# Side-chain swaps in a minibinder against Collinsella aerofaciens beta-xylosidase

Target sequence: MTEPYRLDTSYATSFAPGSDLWREEWFVPHAIAPDRVRIAPTGGLLLAGGDSPSSLFDQTLVARRIQDFSFEASTRLDFSPANYNQAAGLVVMYDSRCYATLWVGFDEARGVRVADVLICDNGSFLMPLGDAGRLVLPSEGAVGLRVFATHGTVHFSVDTGEGWRELDCAVAEEMFGDEHVKGPHFTGCMVGIDAVDLTGAGREATFHDFAYRAI

Starting binder: SPEEIRFAYMQIEQLYNQVALNNSGGKGESAMSNPEVFEELREVIRKFRSYLKDPDHKKKLDELLDEIENSPDPEEEFRELMEFIRKILKR

Folding the sequences together gives this model.
């Protein structure tokens, strides 16, 4: 007995050698940085840090369309920032005006890698976790990053090897919609991965996989 | 703080987008003819400037801001500003 036709929006990749992201519905939201996005010979997606998701022209960010009101997206990331200007991770985004990131970054006061959340709300920036809510990470090694939307709210989780831990902040999903974003409306909501190095040194992040599913 | 410095740079990125989008439309008018864009740029540069210690860096920022303000098509001058800030951020 076969099921009737249904639309399946799920996607998963290990970024195997020879992968062609552009044939798997990945895109760059605003501009192409061709030498900043590559599949490693041994597998994994390598992103060389660029400008932040606020940049139309120099960001290193690849994304896929969000196709479901409730969804989950995740990745495993190896990134070792050396300063506050370096970060990499997951982004939920309308466009450069409205987005939220779940990043591995560097807390210079403590001298440690952290998982943290940055929100851009029509050009206004907020880090809602503050010093107390950001999660200290092991000094090295891959970490799991996950965003998930449920009941109209986007949540953020991190896995350092002991299972998923939800961070103590959330964002209304409407922040990524036409009614919230001020100005012209040429784009739609997306989820992606990025690497940021505002120093211009191009610090590299390695993403070992990516998964998206409706929930 | 480092967070405030990063936010200031990201605000400059947002302003550069406005300049670049006007040029891609081919309409011919400078984004800097809009007083609100220039006022916002001045405010962001003043904030970023306050975090610098080197008087030569402060002077260069002032010169770059003046070049942007007086340019009929400031996209290149804006890119020069962003490149200069990146050099500062490497330190």
């Amino acid at each position: 007995m076969t099921e009737p036709y249904r639309l399946d929006t799920s996607y998963a990749t290990s970024f195997a050698p020879g992968s062609d992201l552009w044939r798997e519905e990945w895109f760059v939201p605003h501009a192409i940085a061709p030498d900043r996005v590559r599949i490693a010979p041994t597998g994994g997606l390598l992103l060389a840090g660029g400008d932040s998701p606020s940049s139309l022209f120099d960001q290193t960010l690849v994304a896929r369309r969000i196709q479901d009101f409730s969804f989950e997206a995740s990745t495993r990331l190896d990134f070792s920032p050396a300063n506050y200007n370096q970060a990499a991770g997951l982004v939920v985004m309308y466009d450069s005006r409205c987005y939220a990131t779940l990043w591995v970054g560097f807390d210079e006061a403590r001298g440690v890698r952290v998982a943290d959340v940055l929100i851009c709300d029509n050009g206004s920036f907020l880090m809602p976790l503050g010093d107390a809510g950001r999660l200290v990470l092991p000094s090295e090694g891959a970490v799991g990053l996950r965003v998930f939307a449920t009941h109209g709210t986007v949540h953020f989780s991190v896995d350092t090897g002991e299972g998923w831990r939800e961070l103590d902040c959330a964002v209304a999903e409407e922040m990524f919609g036409d009614e919230h974003v001020k100005g012209p409306h040429f784009t739609g909501c997306m989820v992606g991965i990025d690497a940021v190095d505002l120093t211009g040194a191009g610090r590299e992040a390695t993403f070992h996989d990516f998964a998206y599913r409706a929930i | 703080s480092p967070e405030e410095i990063r936010f200031a740079y990201m605000q400059i990125e947002q302003l550069y987008n406005q300049v670049a989008l006007n040029n891609s439309g081919g309409k011919g008018e400078s984004a800097m003819s809009n007083p609100e864009v220039f006022e916002e740029l001045r405010e962001v540069i003043r904030k970023f400037r306050s975090y610098l210690k080197d008087p030569d860096h402060k002077k260069k920022l002032d010169e770059l801001l003046d070049e942007i303000e007086n340019s009929p098509d400031p996209e290149e001058e804006f890119r020069e500003l962003m490149e200069f800030i990146r050099k500062i951020l490497k330190r």

All structures and effects on binding described here were computed, not measured.

## Arg6Tyr and Tyr9Phe

This mutant, with two swaps in helix 1, was predicted to bind about as well as the starting design. Arg6 had hydrogen-bonded to target Tyr84, and Tyr9 to target Asp51. Both swaps gave up those bonds, but the new Tyr6 spread across target Asn85, Trp103, Leu118 and Met127, perhaps compensating. The starting design remained the incumbent.

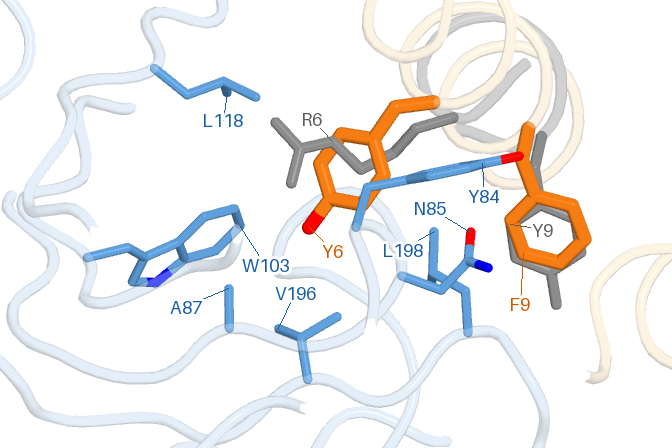
Arg6Tyr and Tyr9Phe near target Tyr84, Trp103 and Leu198, with old side chains gray, new ones orange and target residues blue. These views use one predicted model apiece and draw its polar contacts as dashes; a bond that most other predictions lack is treated as absent in the text.

## Pro2Asn and Gly28Thr

The pair gave a better predicted binder and became the incumbent. At the start of helix 1, Asn2 lay against target Tyr84 as proline had, and its amide added a hydrogen bond to target Glu108. Loop position 28 had no lasting target contact as either residue. The new bond was a plausible cause, but neither swap was tested alone.

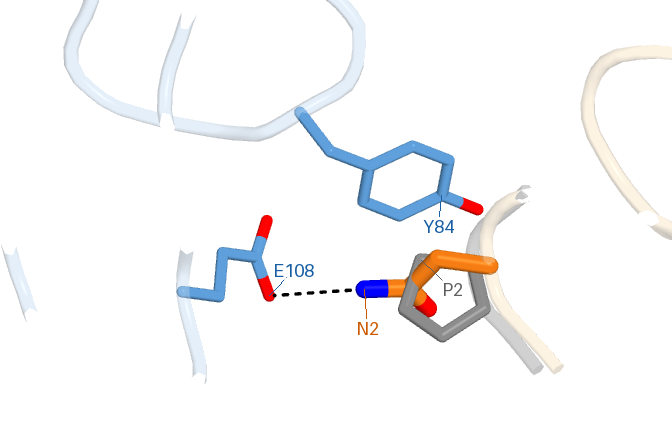
Pro2Asn beside target Tyr84 and Glu108.

## Glu13Ile and Leu21Phe

These helix 1 swaps were predicted to be severely damaging and were discarded. Glu13 had hydrogen-bonded to target Ser52, including its backbone, which isoleucine's hydrocarbon side chain could not do. Phe21 kept touching target Leu56 but traded Phe57 for Arg97 and Phe186. Either swap could have contributed.

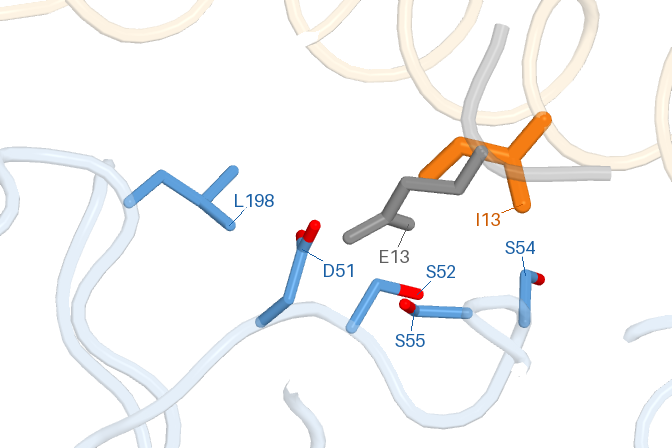
Glu13Ile with target Asp51, Ser52, Ser54 and Ser55.

## Asn17Ser

Shortening this helix 1 residue produced a much poorer predicted binder. Asn17 had hydrogen-bonded to target Ser96 and the backbones of Ser54 and Leu56. Serine kept only the bond to Ser54, suggesting that the longer amide was needed to bridge these partners. Asparagine stayed.

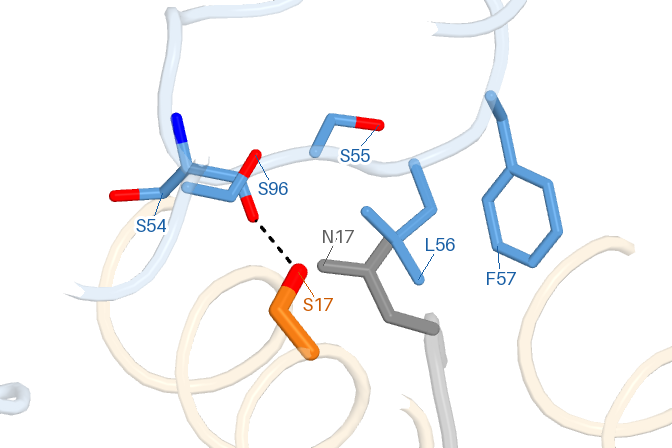
Asn17Ser with target Ser54, Leu56 and Ser96.

## Glu13Tyr

The tyrosine mutant was far inferior to the incumbent by the score and was dropped. It removed a negative charge near target Asp51, hydrogen-bonded to that aspartate and reached target Phe57. These attractive features apparently could not offset losing the bonds to target Ser52.

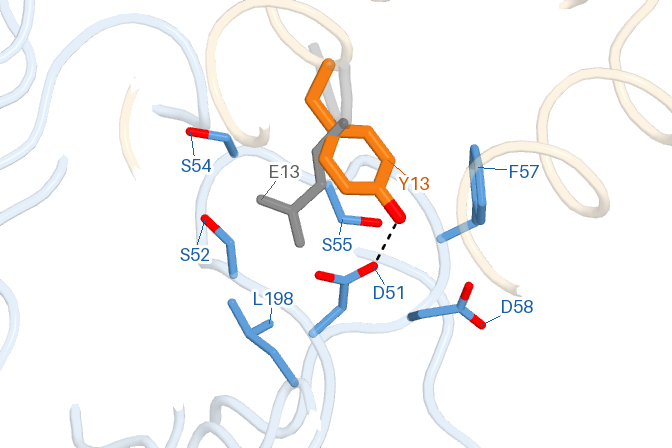
Glu13Tyr with target Asp51, Ser52 and Phe57.

## Phe7Gln and Arg79His

Together these swaps made a poorer predicted binder and were not kept. In helix 1, Phe7 had covered the target's hydrophobic Phe125, Leu126 and Met127, whereas polar glutamine met only Phe125. In helix 4, histidine lost the salt bridge from Arg79 to target Asp58. The cost could not be divided between the two.

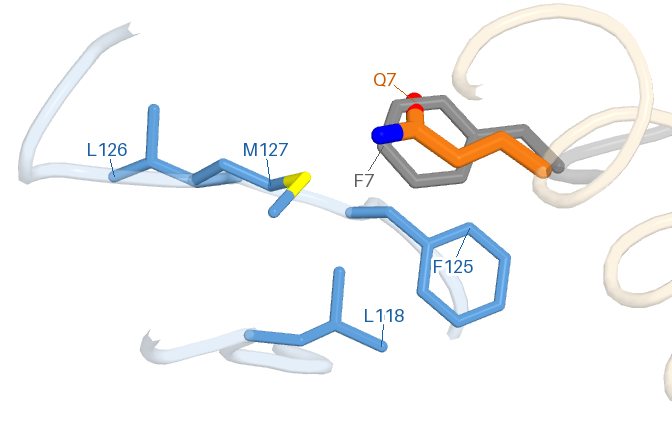
Phe7Gln against target Phe125, Leu126 and Met127.

## Glu13Arg

Reversing the charge was predicted to be highly damaging, so Glu13 remained. Arginine formed a salt bridge with target Asp51 but, like isoleucine and tyrosine, lost contact with target Ser52. That shared loss suggested that glutamate's hydrogen bonds were worth more than relief from a neighboring like charge.

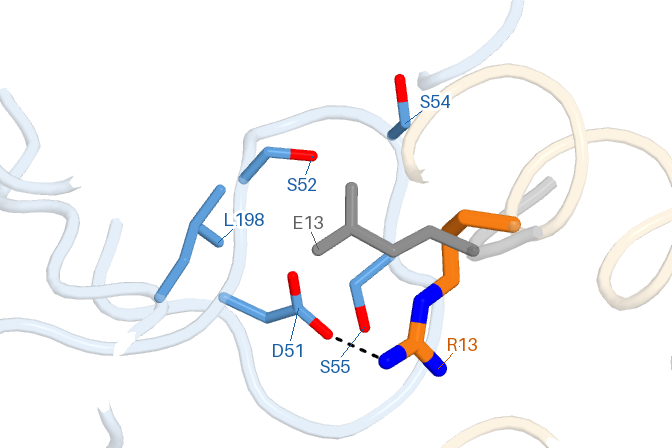
Glu13Arg with target Asp51 and Ser52.

## Ile5Met

This helix 1 swap was predicted to be advantageous and joined the incumbent. Neither side chain touched the target consistently, and elsewhere binder Leu89 lost contact with target Leu198. The contacts did not explain the gain.

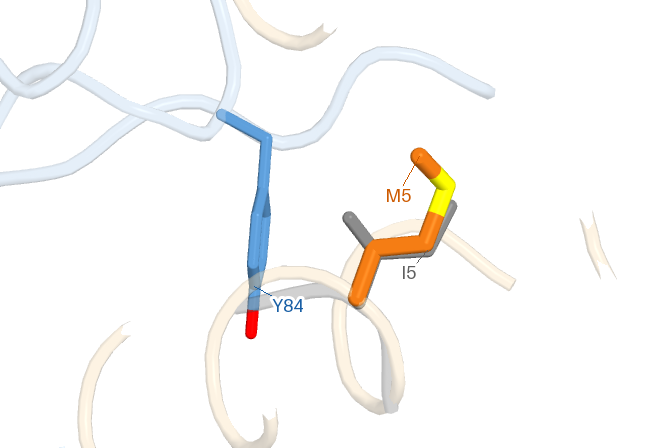
Ile5Met near target Tyr84.

## Arg86Lys

Lysine at this helix 4 position was predicted to be tolerated, leaving the incumbent unchanged. It preserved both the salt bridge to target Asp51 and the packing against target Leu198. A positive charge on a long, flexible chain seemed sufficient here.

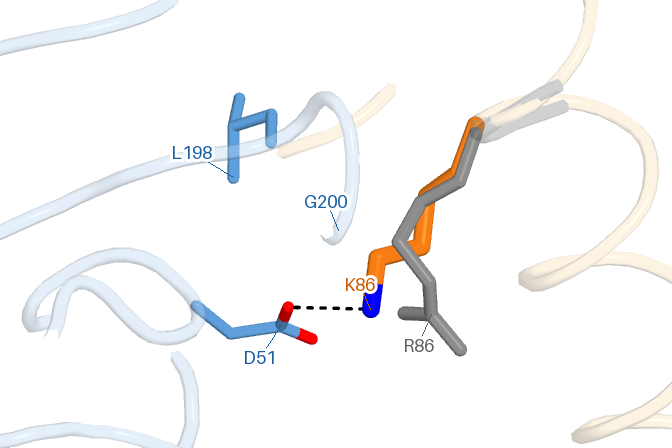
Arg86Lys with target Asp51 and Leu198.

## Arg86Lys and Lys90Arg

The double mutant was level with the incumbent by the score and was not adopted. Lys86 again paired with target Asp51, although it no longer touched Leu198. In the binder's terminal loop, Arg90 stayed against target Thr199 and added a hydrogen bond to its backbone, without evident net benefit.

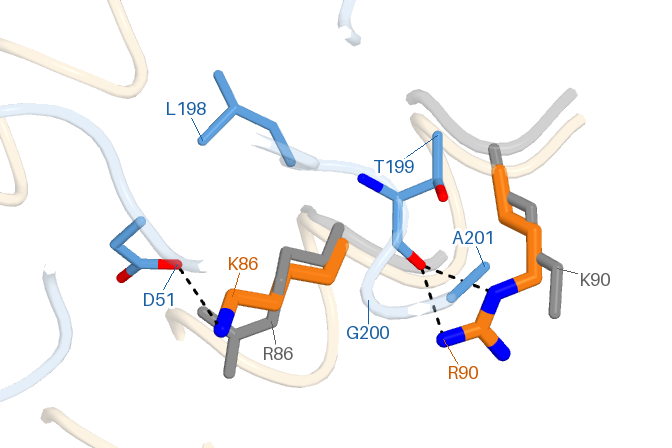
Arg86Lys and Lys90Arg with target Asp51, Leu198 and Thr199.

## Glu29Pro

Proline in this binder loop left predicted binding essentially unchanged and was not carried forward. It restricts backbone motion, but neither it nor glutamate made a persistent target contact, consistent with the neutral result.

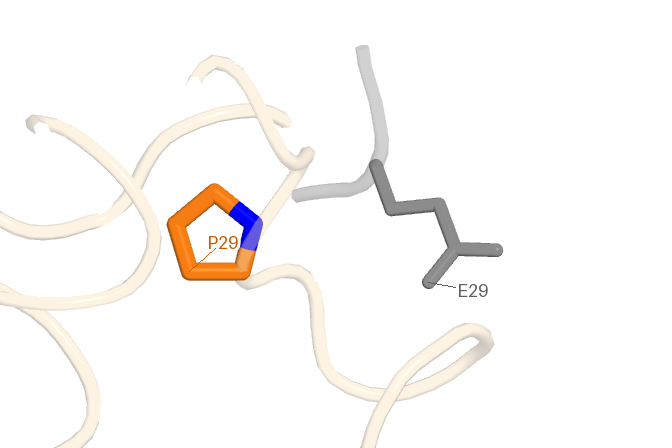
Glu29Pro, with the old binder overlaid on the new pose and no target residue near enough to draw.

## Tyr16Arg and Leu89Asn

This mutant was superior by the score and became the incumbent. In helix 1, Arg16 kept tyrosine's contact with target Phe57 and added a salt bridge to target Asp58. In helix 4, Asn89 stayed against target Asn85, though without the backbone hydrogen bond, and gained contact with Thr199 and a bond to the Leu198 backbone. Asp58 also changed partners, gaining binder Arg86 and losing Arg79. Either swap, or both, could have helped.

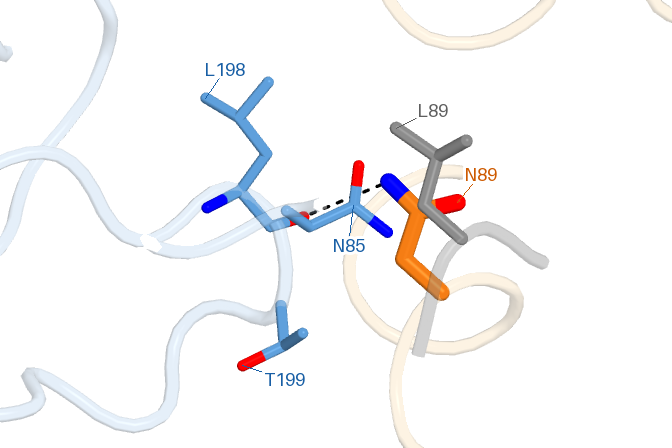
Leu89Asn with target Asn85, Leu198 and Thr199.

## Lys90Arg

On its own, this swap was predicted to be neutral, and lysine was retained. Arginine again hydrogen-bonded to the backbone of target Thr199. An extra bond so near the binder's end evidently added little.

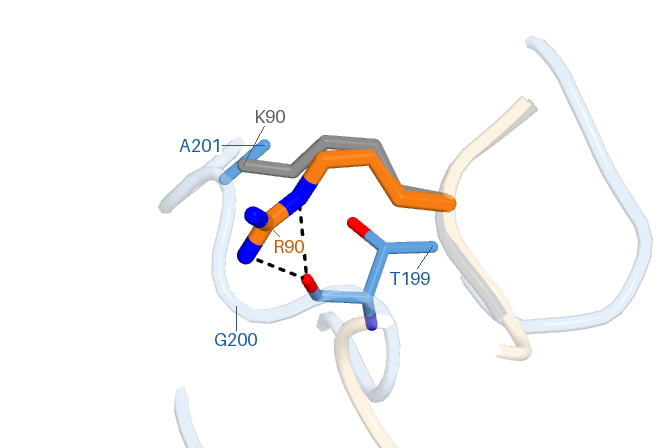
Lys90Arg beside target Thr199, Gly200 and Ala201.

## Phe7Leu and Asn89Thr

The combination was a far poorer predicted binder and was set aside. Leucine, though hydrophobic, reached only target Phe125, just as glutamine had. Thr89 lost the bond to the target's Leu198 backbone and merely grazed Tyr84 and Asn85. Binder Arg6 and Glu13 also lost hydrogen bonds, so the disruption extended beyond the swapped positions, and neither swap could be singled out.

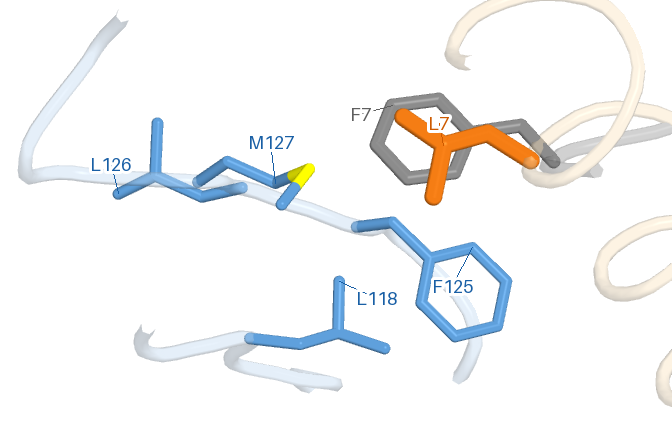
Phe7Leu against target Phe125, Leu126 and Met127.

## Arg6Leu

Leucine was predicted to be tolerated but did not displace the incumbent. It gave up the hydrogen bonds to target Tyr84 and the contact with Leu198, while still resting against Tyr84, now joined by binder Met5. Together with the earlier Tyr6 mutant, this suggested that packing on the ring could suffice without those bonds.

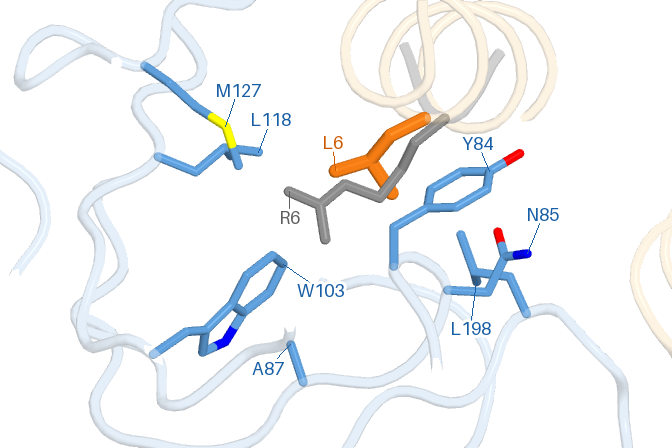
Arg6Leu with target Tyr84 and Leu198.

## Arg16Val

The valine mutant was markedly inferior by the score and was rejected. It still touched target Phe57, but its short, uncharged side chain could not form the salt bridge to target Asp58. That loss probably mattered, although binder Glu3, Phe7 and Glu13 also shed contacts.

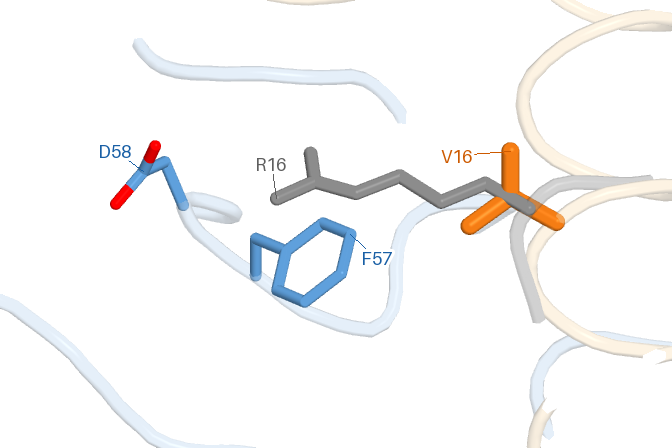
Arg16Val with target Phe57 and Asp58.

## The final design

The best design carried Pro2Asn, Ile5Met, Tyr16Arg, Gly28Thr and Leu89Asn. It was a far better predicted binder than the starting design, with a confidently modelled interface.

Final sequence: SNEEMRFAYMQIEQLRNQVALNNSGGKTESAMSNPEVFEELREVIRKFRSYLKDPDHKKKLDELLDEIENSPDPEEEFRELMEFIRKINKR

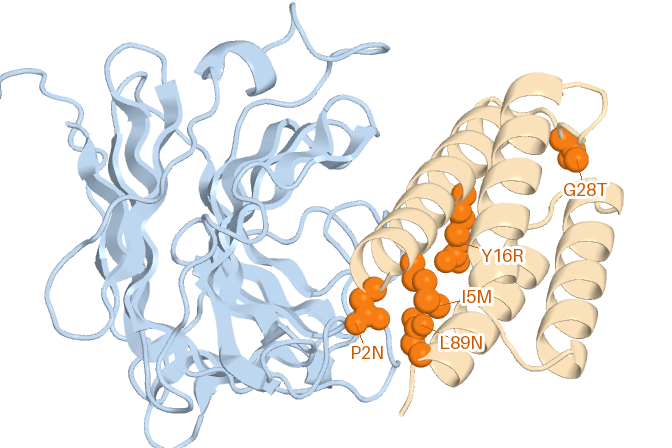
The final complex, with the target pale blue, the binder pale orange and side chains that differ from the start as orange spheres.

## What this target wants from a binder

The predictions favored a helix 1 whose polar side chains fitted the target loop from Asp51 to Asp58. The clearest preferences were glutamate at binder position 13, bonding to target Ser52; asparagine at 17, bonding to the target's Ser54 and Leu56 backbones; and arginine at 16, spanning target Phe57 and Asp58.

Evidence from paired swaps was less direct. It favored phenylalanine at binder position 7 over the target's hydrophobic Phe125 to Met127, and asparagines at 2 and 89 to reach target Glu108 and the Leu198 backbone. Methionine was preferred at 5 for no clear reason. Binder positions 86 and 90 accepted lysine or arginine, and position 6 accepted varied side chains that packed on target Tyr84.

The predictions argued against shortening binder residues 16 or 17, probably against reducing the coverage provided by Phe7, and against replacing Glu13 simply because it lay near another acid.